# Substitutions in an antibody against a Staphylococcus aureus DUF1542 domain-containing protein

An aspartate stood out on the helical surface of the target, a DUF1542 domain-containing protein from Staphylococcus aureus: three residues from one loop of the starting antibody Fv converged on it. Every structure and binding outcome described here was predicted by computation, not measured.

Target sequence: KATSNQDVSQVQTAGNQAIEQVHANEIPKAKIDANKDVDKQVQALIDEIDQNPNLTDKEKQALKDRINQILQQGHNDINNAMTKEEIEQAKERLAQALQDIKDLVKAKEDAKNAIKALANAK

Starting antibody: VH: QVQLVQSGAEVKKPGASVKVSCKGSGYISPLLTIHWVRQAPGQRLEWIGEIHLNNGKTKYNQKFKGRVTLTVDISASTAYMELSSLRSEDTAVYYCARSIVGSSGGPNIWGQGTLVTVSS VL: DVVMTQSPLSLPVTPGEPASISCRSSQSLLKSDGNNYLNWYLQKPGQSPQLLIYGASNRASGVPDRFSGSGSGTDFTLKISRVEAEDVGVYYCMQSLQTPYTFGQGTKVEIK

Predicted structure:
Amino acid sequence: KATSNQDVSQVQTAGNQAIEQVHANEIPKAKIDANKDVDKQVQALIDEIDQNPNLTDKEKQALKDRINQILQQGHNDINNAMTKEEIEQAKERLAQALQDIKDLVKAKEDAKNAIKALANAK
Amino acid sequence: QVQLVQSGAEVKKPGASVKVSCKGSGYISPLLTIHWVRQAPGQRLEWIGEIHLNNGKTKYNQKFKGRVTLTVDISASTAYMELSSLRSEDTAVYYCARSIVGSSGGPNIWGQGTLVTVSS
Amino acid sequence: DVVMTQSPLSLPVTPGEPASISCRSSQSLLKSDGNNYLNWYLQKPGQSPQLLIYGASNRASGVPDRFSGSGSGTDFTLKISRVEAEDVGVYYCMQSLQTPYTFGQGTKVEIK
Repeated sequence: KATSNQDVSQVQTAGNQAIEQVHANEIPKAKIDANKDVDKQVQALIDEIDQNPNLTDKEKQALKDRINQILQQGHNDINNAMTKEEIEQAKERLAQALQDIKDLVKAKEDAKNAIKALANAK
Repeated sequence: QVQLVQSGAEVKKPGASVKVSCKGSGYISPLLTIHWVRQAPGQRLEWIGEIHLNNGKTKYNQKFKGRVTLTVDISASTAYMELSSLRSEDTAVYYCARSIVGSSGGPNIWGQGTLVTVSS
Repeated sequence: DVVMTQSPLSLPVTPGEPASISCRSSQSLLKSDGNNYLNWYLQKPGQSPQLLIYGASNRASGVPDRFSGSGSGTDFTLKISRVEAEDVGVYYCMQSLQTPYTFGQGTKVEIK
């Protein structure tokens, strides 16, 4: 007998443990990178909102509070993720929620510009 | 997984200082405000102060009048609270917590807390 | 400083029944931006506080819809439509309008 059943089982177990350690190490780094990415997206949107002349202070504060909750949920989802796929899904949910905010801001801006155009035409 | 990990419990004598650390998981966002809040045994939560990570500006509860200093080391992803001239009434669990700069709400992610015991 | 006063301070409850907690501030928490700077936290036994409600009535992400907040100005209410065993702990209101931010005394909710 060149190899016992015990020897084969030990090699398989060691290999599985090594694969699990590689995946475990990849996940913490992927979470850090994902959190940095979502922070960049959020900061860009906050800056855009702060600079928008078509928004009142009340509107700006309400939007920033919603963005804070979106970011909190995004951070929680990323930190609770167990796979890279789950991390990407968390990033996508956050990106969609931020896009909904962008769409709302654009709609408010378009409506204000349309009112200005009507006033000028009269 | 905990986003804010605080340093371990400490036992101090009156008149000493304590420095509690609050570490992010390899990254601490410049978008954050880090708050410090304490809770003495059986008592309500008490806000100590905050530091804005985007510009380093601090605000302090005047109750602590010059005894508290909040700092952050961005490269270490760590915020610190130092409380000096300790008294027995400073015995409490000290929490760090975070919110987003400019948010109207209170902090929404909290560290696990650090027990500081001041006794002779 | 803004004084926050909660009632009741102790609230024994039966699972499945509603619960209601009151919070009163010594000053209006309604700012010119139309927002009430009032938050609700739950501190479960042995845990850090967790945010339930911000802006008086907005549920934080992940908070079950059995929790709701209402009120404006100086009078605020947290309601739990059907208390569950996991809802035990101490509930705090907190104002975030002006520093120092201040908390109520806490309301201990426990199963009777």

Numbering runs sequentially along each chain. The aspartate, target D39, met heavy-chain Y27, S29 and L31 of CDR-H1, while CDR-H3 lay along the target from Q61 to H75.

## Trial 1: heavy-chain Y to R at position 27

Substituting R for Y in CDR-H1 was computed to be unfavorable. The tyrosine had rested against target I32, N35, K36 and D39 and hydrogen-bonded to D39. With arginine, the antibody could not be placed reliably, perhaps because a flexible, charged side chain replaced the ring poorly.

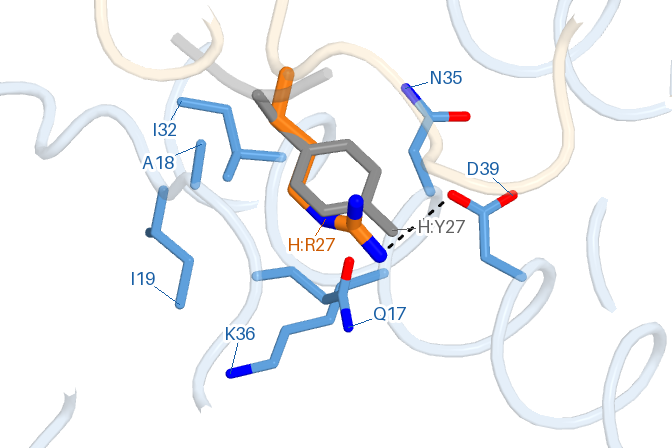
Heavy-chain Y to R at position 27, with the old side chain gray, the new one orange and target residues, including K36 and D39, blue. These views use one predicted model apiece and draw its polar contacts as dashes; a bond that most other predictions lack is treated as absent in the text.

## Trial 2: heavy-chain I to F at position 100

This CDR-H3 substitution came out far ahead in the prediction and was carried forward. Isoleucine had touched target N68 and L71, whereas phenylalanine also reached Q72 and H75. The larger ring probably covered the helix better, outweighing a lost hydrogen bond between heavy-chain R98 and target H75.

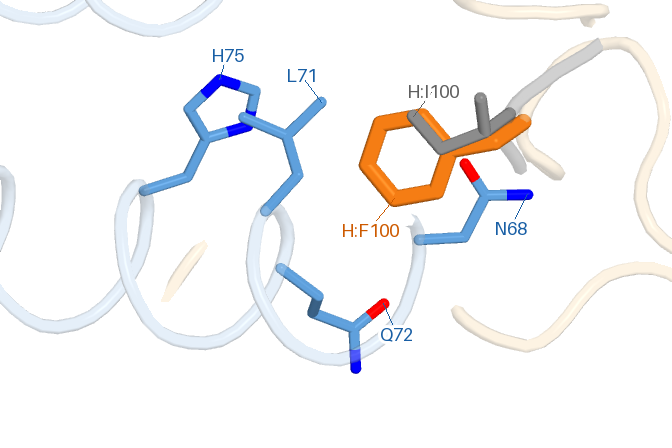
Heavy-chain I to F at position 100, with target N68, L71, Q72 and H75.

## Trial 3: heavy-chain Y to D at position 27 and R to Q at position 98

Computed binding fell sharply with this pair, and no dependable complex emerged. Heavy-chain R98 had only grazed target Q72 and H75, while Y27 had hydrogen-bonded to target D39. Repulsion between two aspartates was plausible, although neither substitution was tested alone.

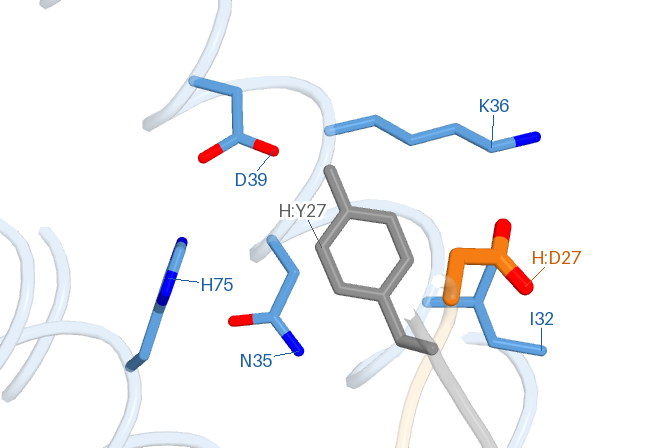
Heavy-chain Y to D at position 27, with target N35, K36 and D39.

## Trial 4: heavy-chain G to L at position 102 and S to T at position 104, light-chain K to H at position 31

These three substitutions were computed to be strongly unfavorable. Heavy-chain G102 and S104 had hydrogen-bonded to target Q61 and D65, respectively, and light-chain K31 had lacked a stable contact. The variant's placement was too uncertain to reveal a cause.

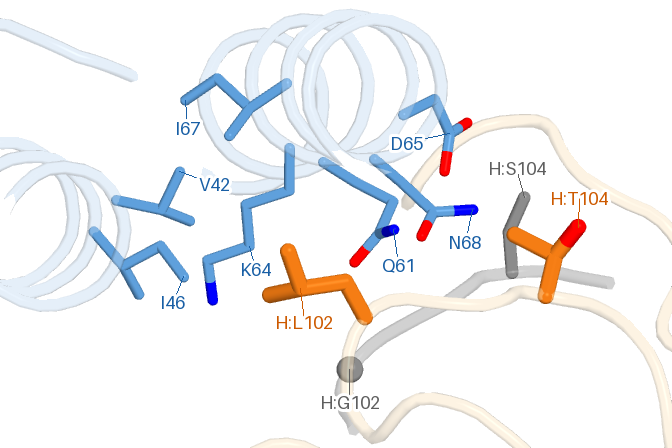
Heavy-chain G to L at position 102 and S to T at position 104, with target I46, Q61 and D65.

## Trial 5: heavy-chain I to L at position 28, G to L at position 102 and G to M at position 105

This combination came out behind in the prediction. Heavy-chain L102 kept the backbone hydrogen bond to target Q61 and added packing against I46 and K64. Heavy-chain positions 28 and 105 made no lasting contact before or after. Losses elsewhere may have offset the gain: heavy-chain S104 stopped packing against target Q61, as did light-chain D33 against target D57.

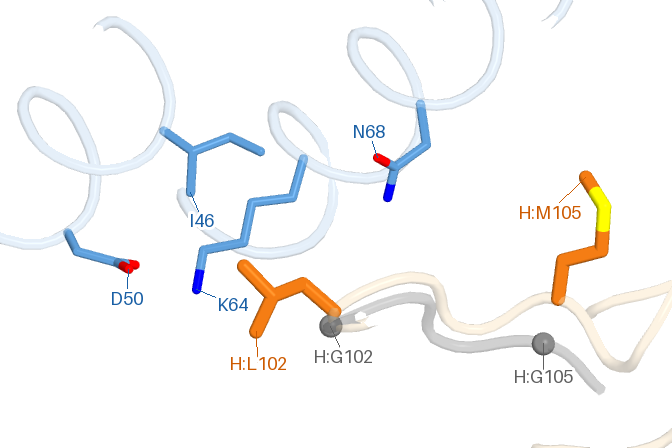
Heavy-chain G to L at position 102 and G to M at position 105, with target I46 and K64.

## Trial 6: heavy-chain F to L at position 100 and V to Y at position 101

Computed binding went down steeply with these substitutions. Heavy-chain L100 retained target N68 and Q72 but lost L71 and H75. Heavy-chain Y101 reached target I46 and formed a backbone hydrogen bond to N68, which valine had merely brushed. Either those gains could not replace the phenylalanine ring, or the tyrosine carried its own cost.

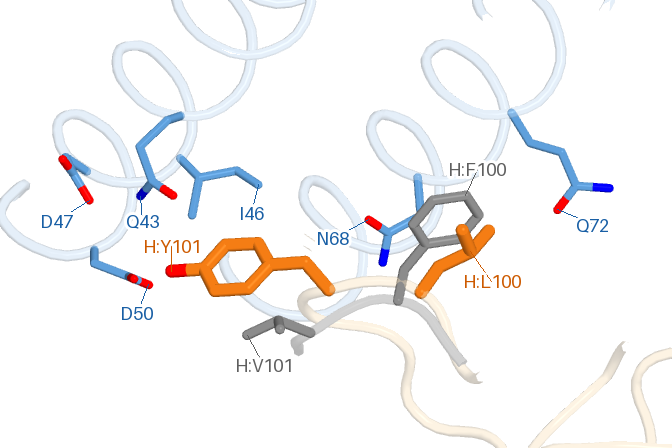
Heavy-chain F to L at position 100 and V to Y at position 101, with target I46, N68 and Q72 and the old binder overlaid on the new pose.

## Trial 7: heavy-chain N to G at position 108, light-chain Q to E at position 98

The pair was computed to be unfavorable. Glycine removed the hydrogen bond from heavy-chain N108 to target Q72, while light-chain position 98 engaged the target in neither form. The lost bond offered a possible, unproven explanation.

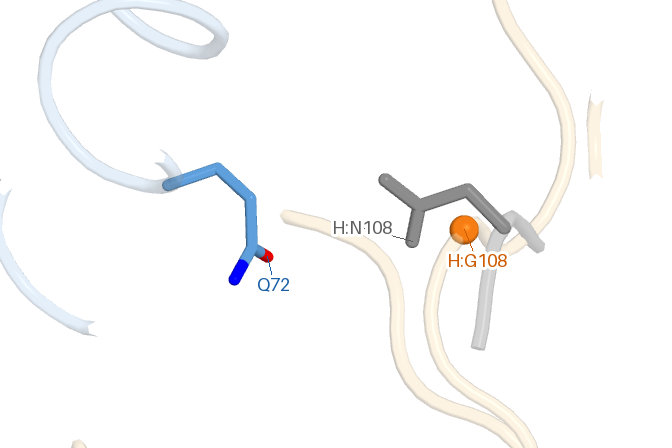
Heavy-chain N to G at position 108, with target Q72.

## Trial 8: heavy-chain I to R at position 109

Arginine here came out behind the best design so far in the prediction. Isoleucine had skimmed target Q72, and arginine skimmed Q72 and N76. Such faint contacts did not explain the decline.

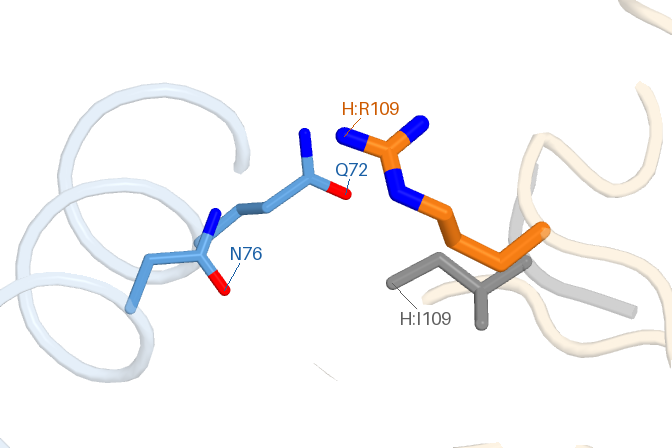
Heavy-chain I to R at position 109, with target Q72 and N76.

## Trial 9: heavy-chain Y to L at position 27, G to I at position 102 and S to G at position 103

The prediction put this variant far behind, with no trustworthy binding geometry. Leucine lacked the hydroxyl that heavy-chain Y27 could offer target D39. The other substitutions may also have disturbed CDR-H3 beside target Q61, so the cause remained unresolved.

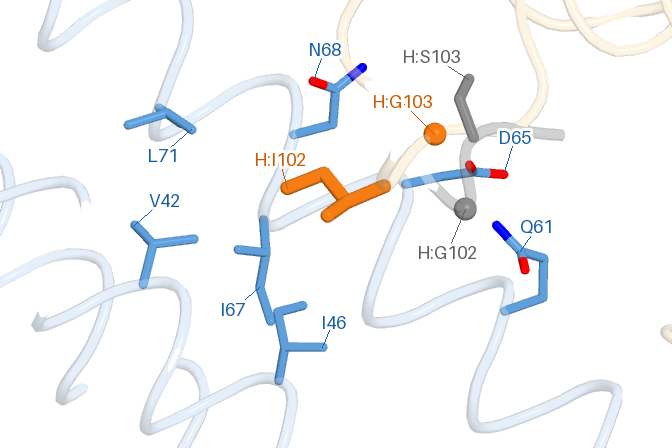
Heavy-chain G to I at position 102 and S to G at position 103, with target Q61, D65 and N68.

## Trial 10: heavy-chain F to D at position 100

This single substitution was computed to be highly unfavorable. The ring had spanned target N68, L71, Q72 and H75, and without it the model found no convincing arrangement. A short, charged side chain probably suited the nonpolar surface of L71 poorly.

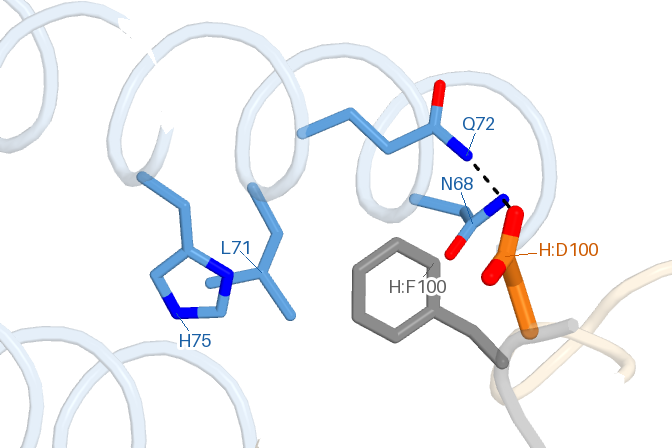
Heavy-chain F to D at position 100, with target N68, L71, Q72 and H75.

## Trial 11: heavy-chain I to L at position 28, P to I at position 30 and G to L at position 102

Computed binding went up, and all three substitutions were kept. Where proline had scarcely met target D39, heavy-chain I30 lay against D39, K40 and Q43. Heavy-chain L102 exchanged the backbone bond to target Q61 for packing against I46, K64, I67 and N68, while heavy-chain L28 had no persistent partner.

The antibody shifted, bringing heavy-chain N54 to target Q43 and light-chain S32 to target D57, and drawing heavy-chain F100 off target N68. Trial 5 shared two of these substitutions, so the difference lay in adding I30, retaining G105, or both.

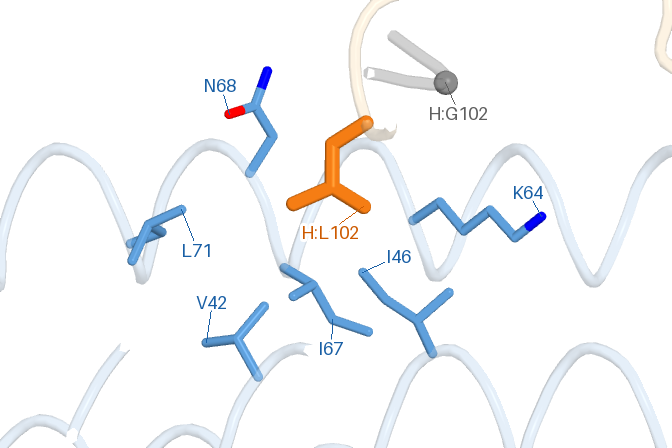
Heavy-chain G to L at position 102, with target I46, K64, I67 and N68.

## Trial 12: heavy-chain F to Y at position 100 and L to G at position 102

Together these came out behind in the prediction. The antibody moved again, and heavy-chain Y100 touched target N68, L71, Q72 and H75, hydrogen-bonding to the last, whereas F100 had by then held no consistent contact. However, glycine surrendered the leucine's packing, and heavy-chain I30 lost target D39 and K40. Those losses apparently mattered more.

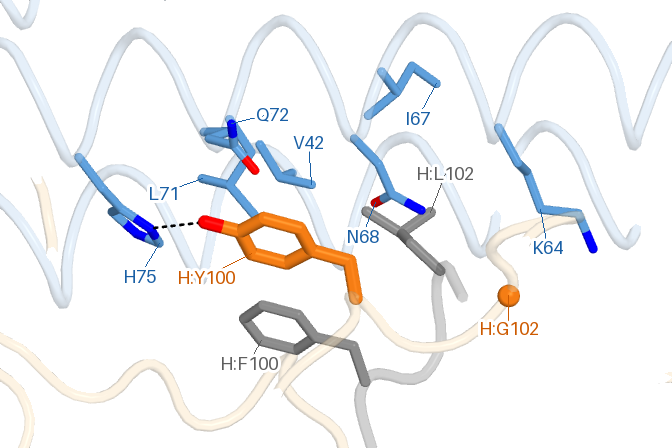
Heavy-chain F to Y at position 100 and L to G at position 102, with target K64, I67, L71 and H75.

## Trial 13: heavy-chain S to T at position 104, light-chain K to H at position 31

The pair was computed to be favorable and joined the best design so far. Neither old residue had engaged the target steadily. Now light-chain H31 leaned on target D57, and heavy-chain T104 lightly touched target Q61. This variant differed from that of trial 4 only by heavy-chain L28 and I30, suggesting that these contacts depended on how CDR-H1 seated the antibody.

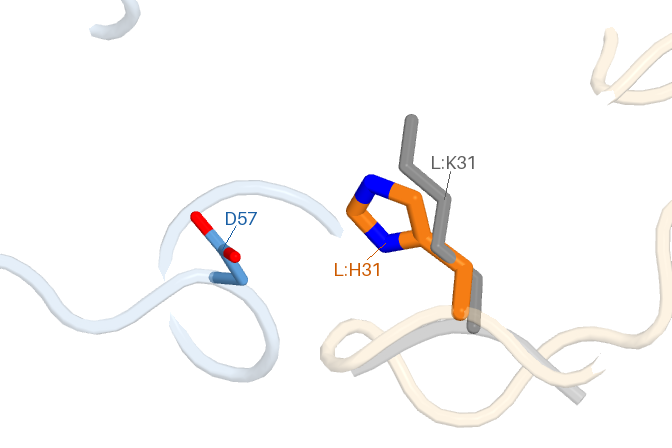
Light-chain K to H at position 31, with target D57.

## Trial 14: heavy-chain L to H at position 31 and N to T at position 54, light-chain Y to L at position 37

Computed binding dropped greatly with this set. Heavy-chain H31 hydrogen-bonded to target D39 and Q43, where leucine had only packed. Yet heavy-chain T54 hardly reached Q43, and light-chain L37 lost a marginal contact with target Q61. Heavy-chain I30 also left target K40 and Q43, and heavy-chain F100 left target L71. The new hydrogen bonds seemingly could not repay the lost packing.

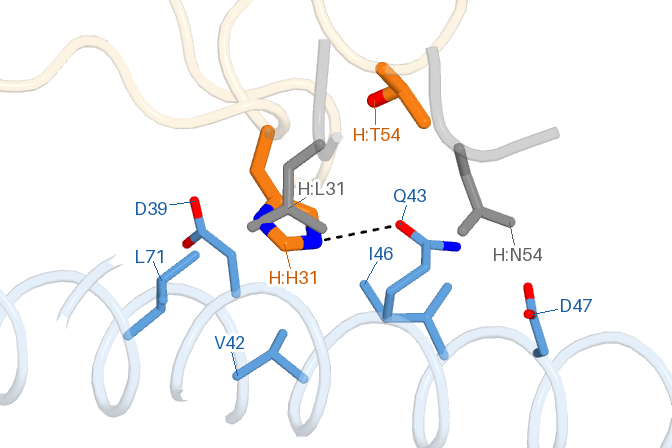
Heavy-chain L to H at position 31 and N to T at position 54, with target D39, V42, Q43 and L71.

## What the predictions favored

The best design overall came from trial 13 and was computed to be far ahead of the start, with a confidently modelled interface. Its new residues were heavy-chain L28, I30, F100, L102 and T104 and light-chain H31.

Final antibody: VH: QVQLVQSGAEVKKPGASVKVSCKGSGYLSILLTIHWVRQAPGQRLEWIGEIHLNNGKTKYNQKFKGRVTLTVDISASTAYMELSSLRSEDTAVYYCARSFVLSTGGPNIWGQGTLVTVSS VL: DVVMTQSPLSLPVTPGEPASISCRSSQSLLHSDGNNYLNWYLQKPGQSPQLLIYGASNRASGVPDRFSGSGSGTDFTLKISRVEAEDVGVYYCMQSLQTPYTFGQGTKVEIK

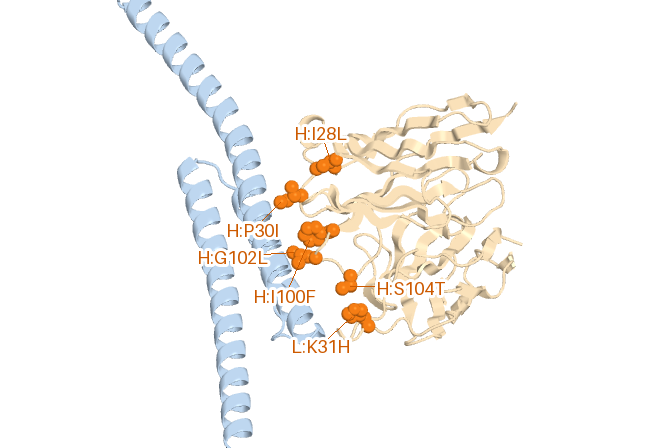
The final complex, with the target pale blue, the binder pale orange and side chains that differ from the start as orange spheres.

The predictions favored hydrogen-bond donors at heavy-chain Y27 and S29 for target D39, with aliphatic I30 and L31 and polar N54 of the same chain covering the helix through target Q43. In CDR-H3, they favored aromatic F100 near target L71, the only gain isolated by a single substitution, and aliphatic L102 against target I46 and I67, which came out ahead only alongside heavy-chain L28 and I30. Polar light-chain H31, S32 and D33 completed the interface around target D57.

The predictions disfavored arginine at heavy-chain positions 27 and 109 and aspartate at position 100. On evidence from combined substitutions, they also discouraged other replacements of heavy-chain Y27 and trading nonpolar packing for extra hydrogen bonds.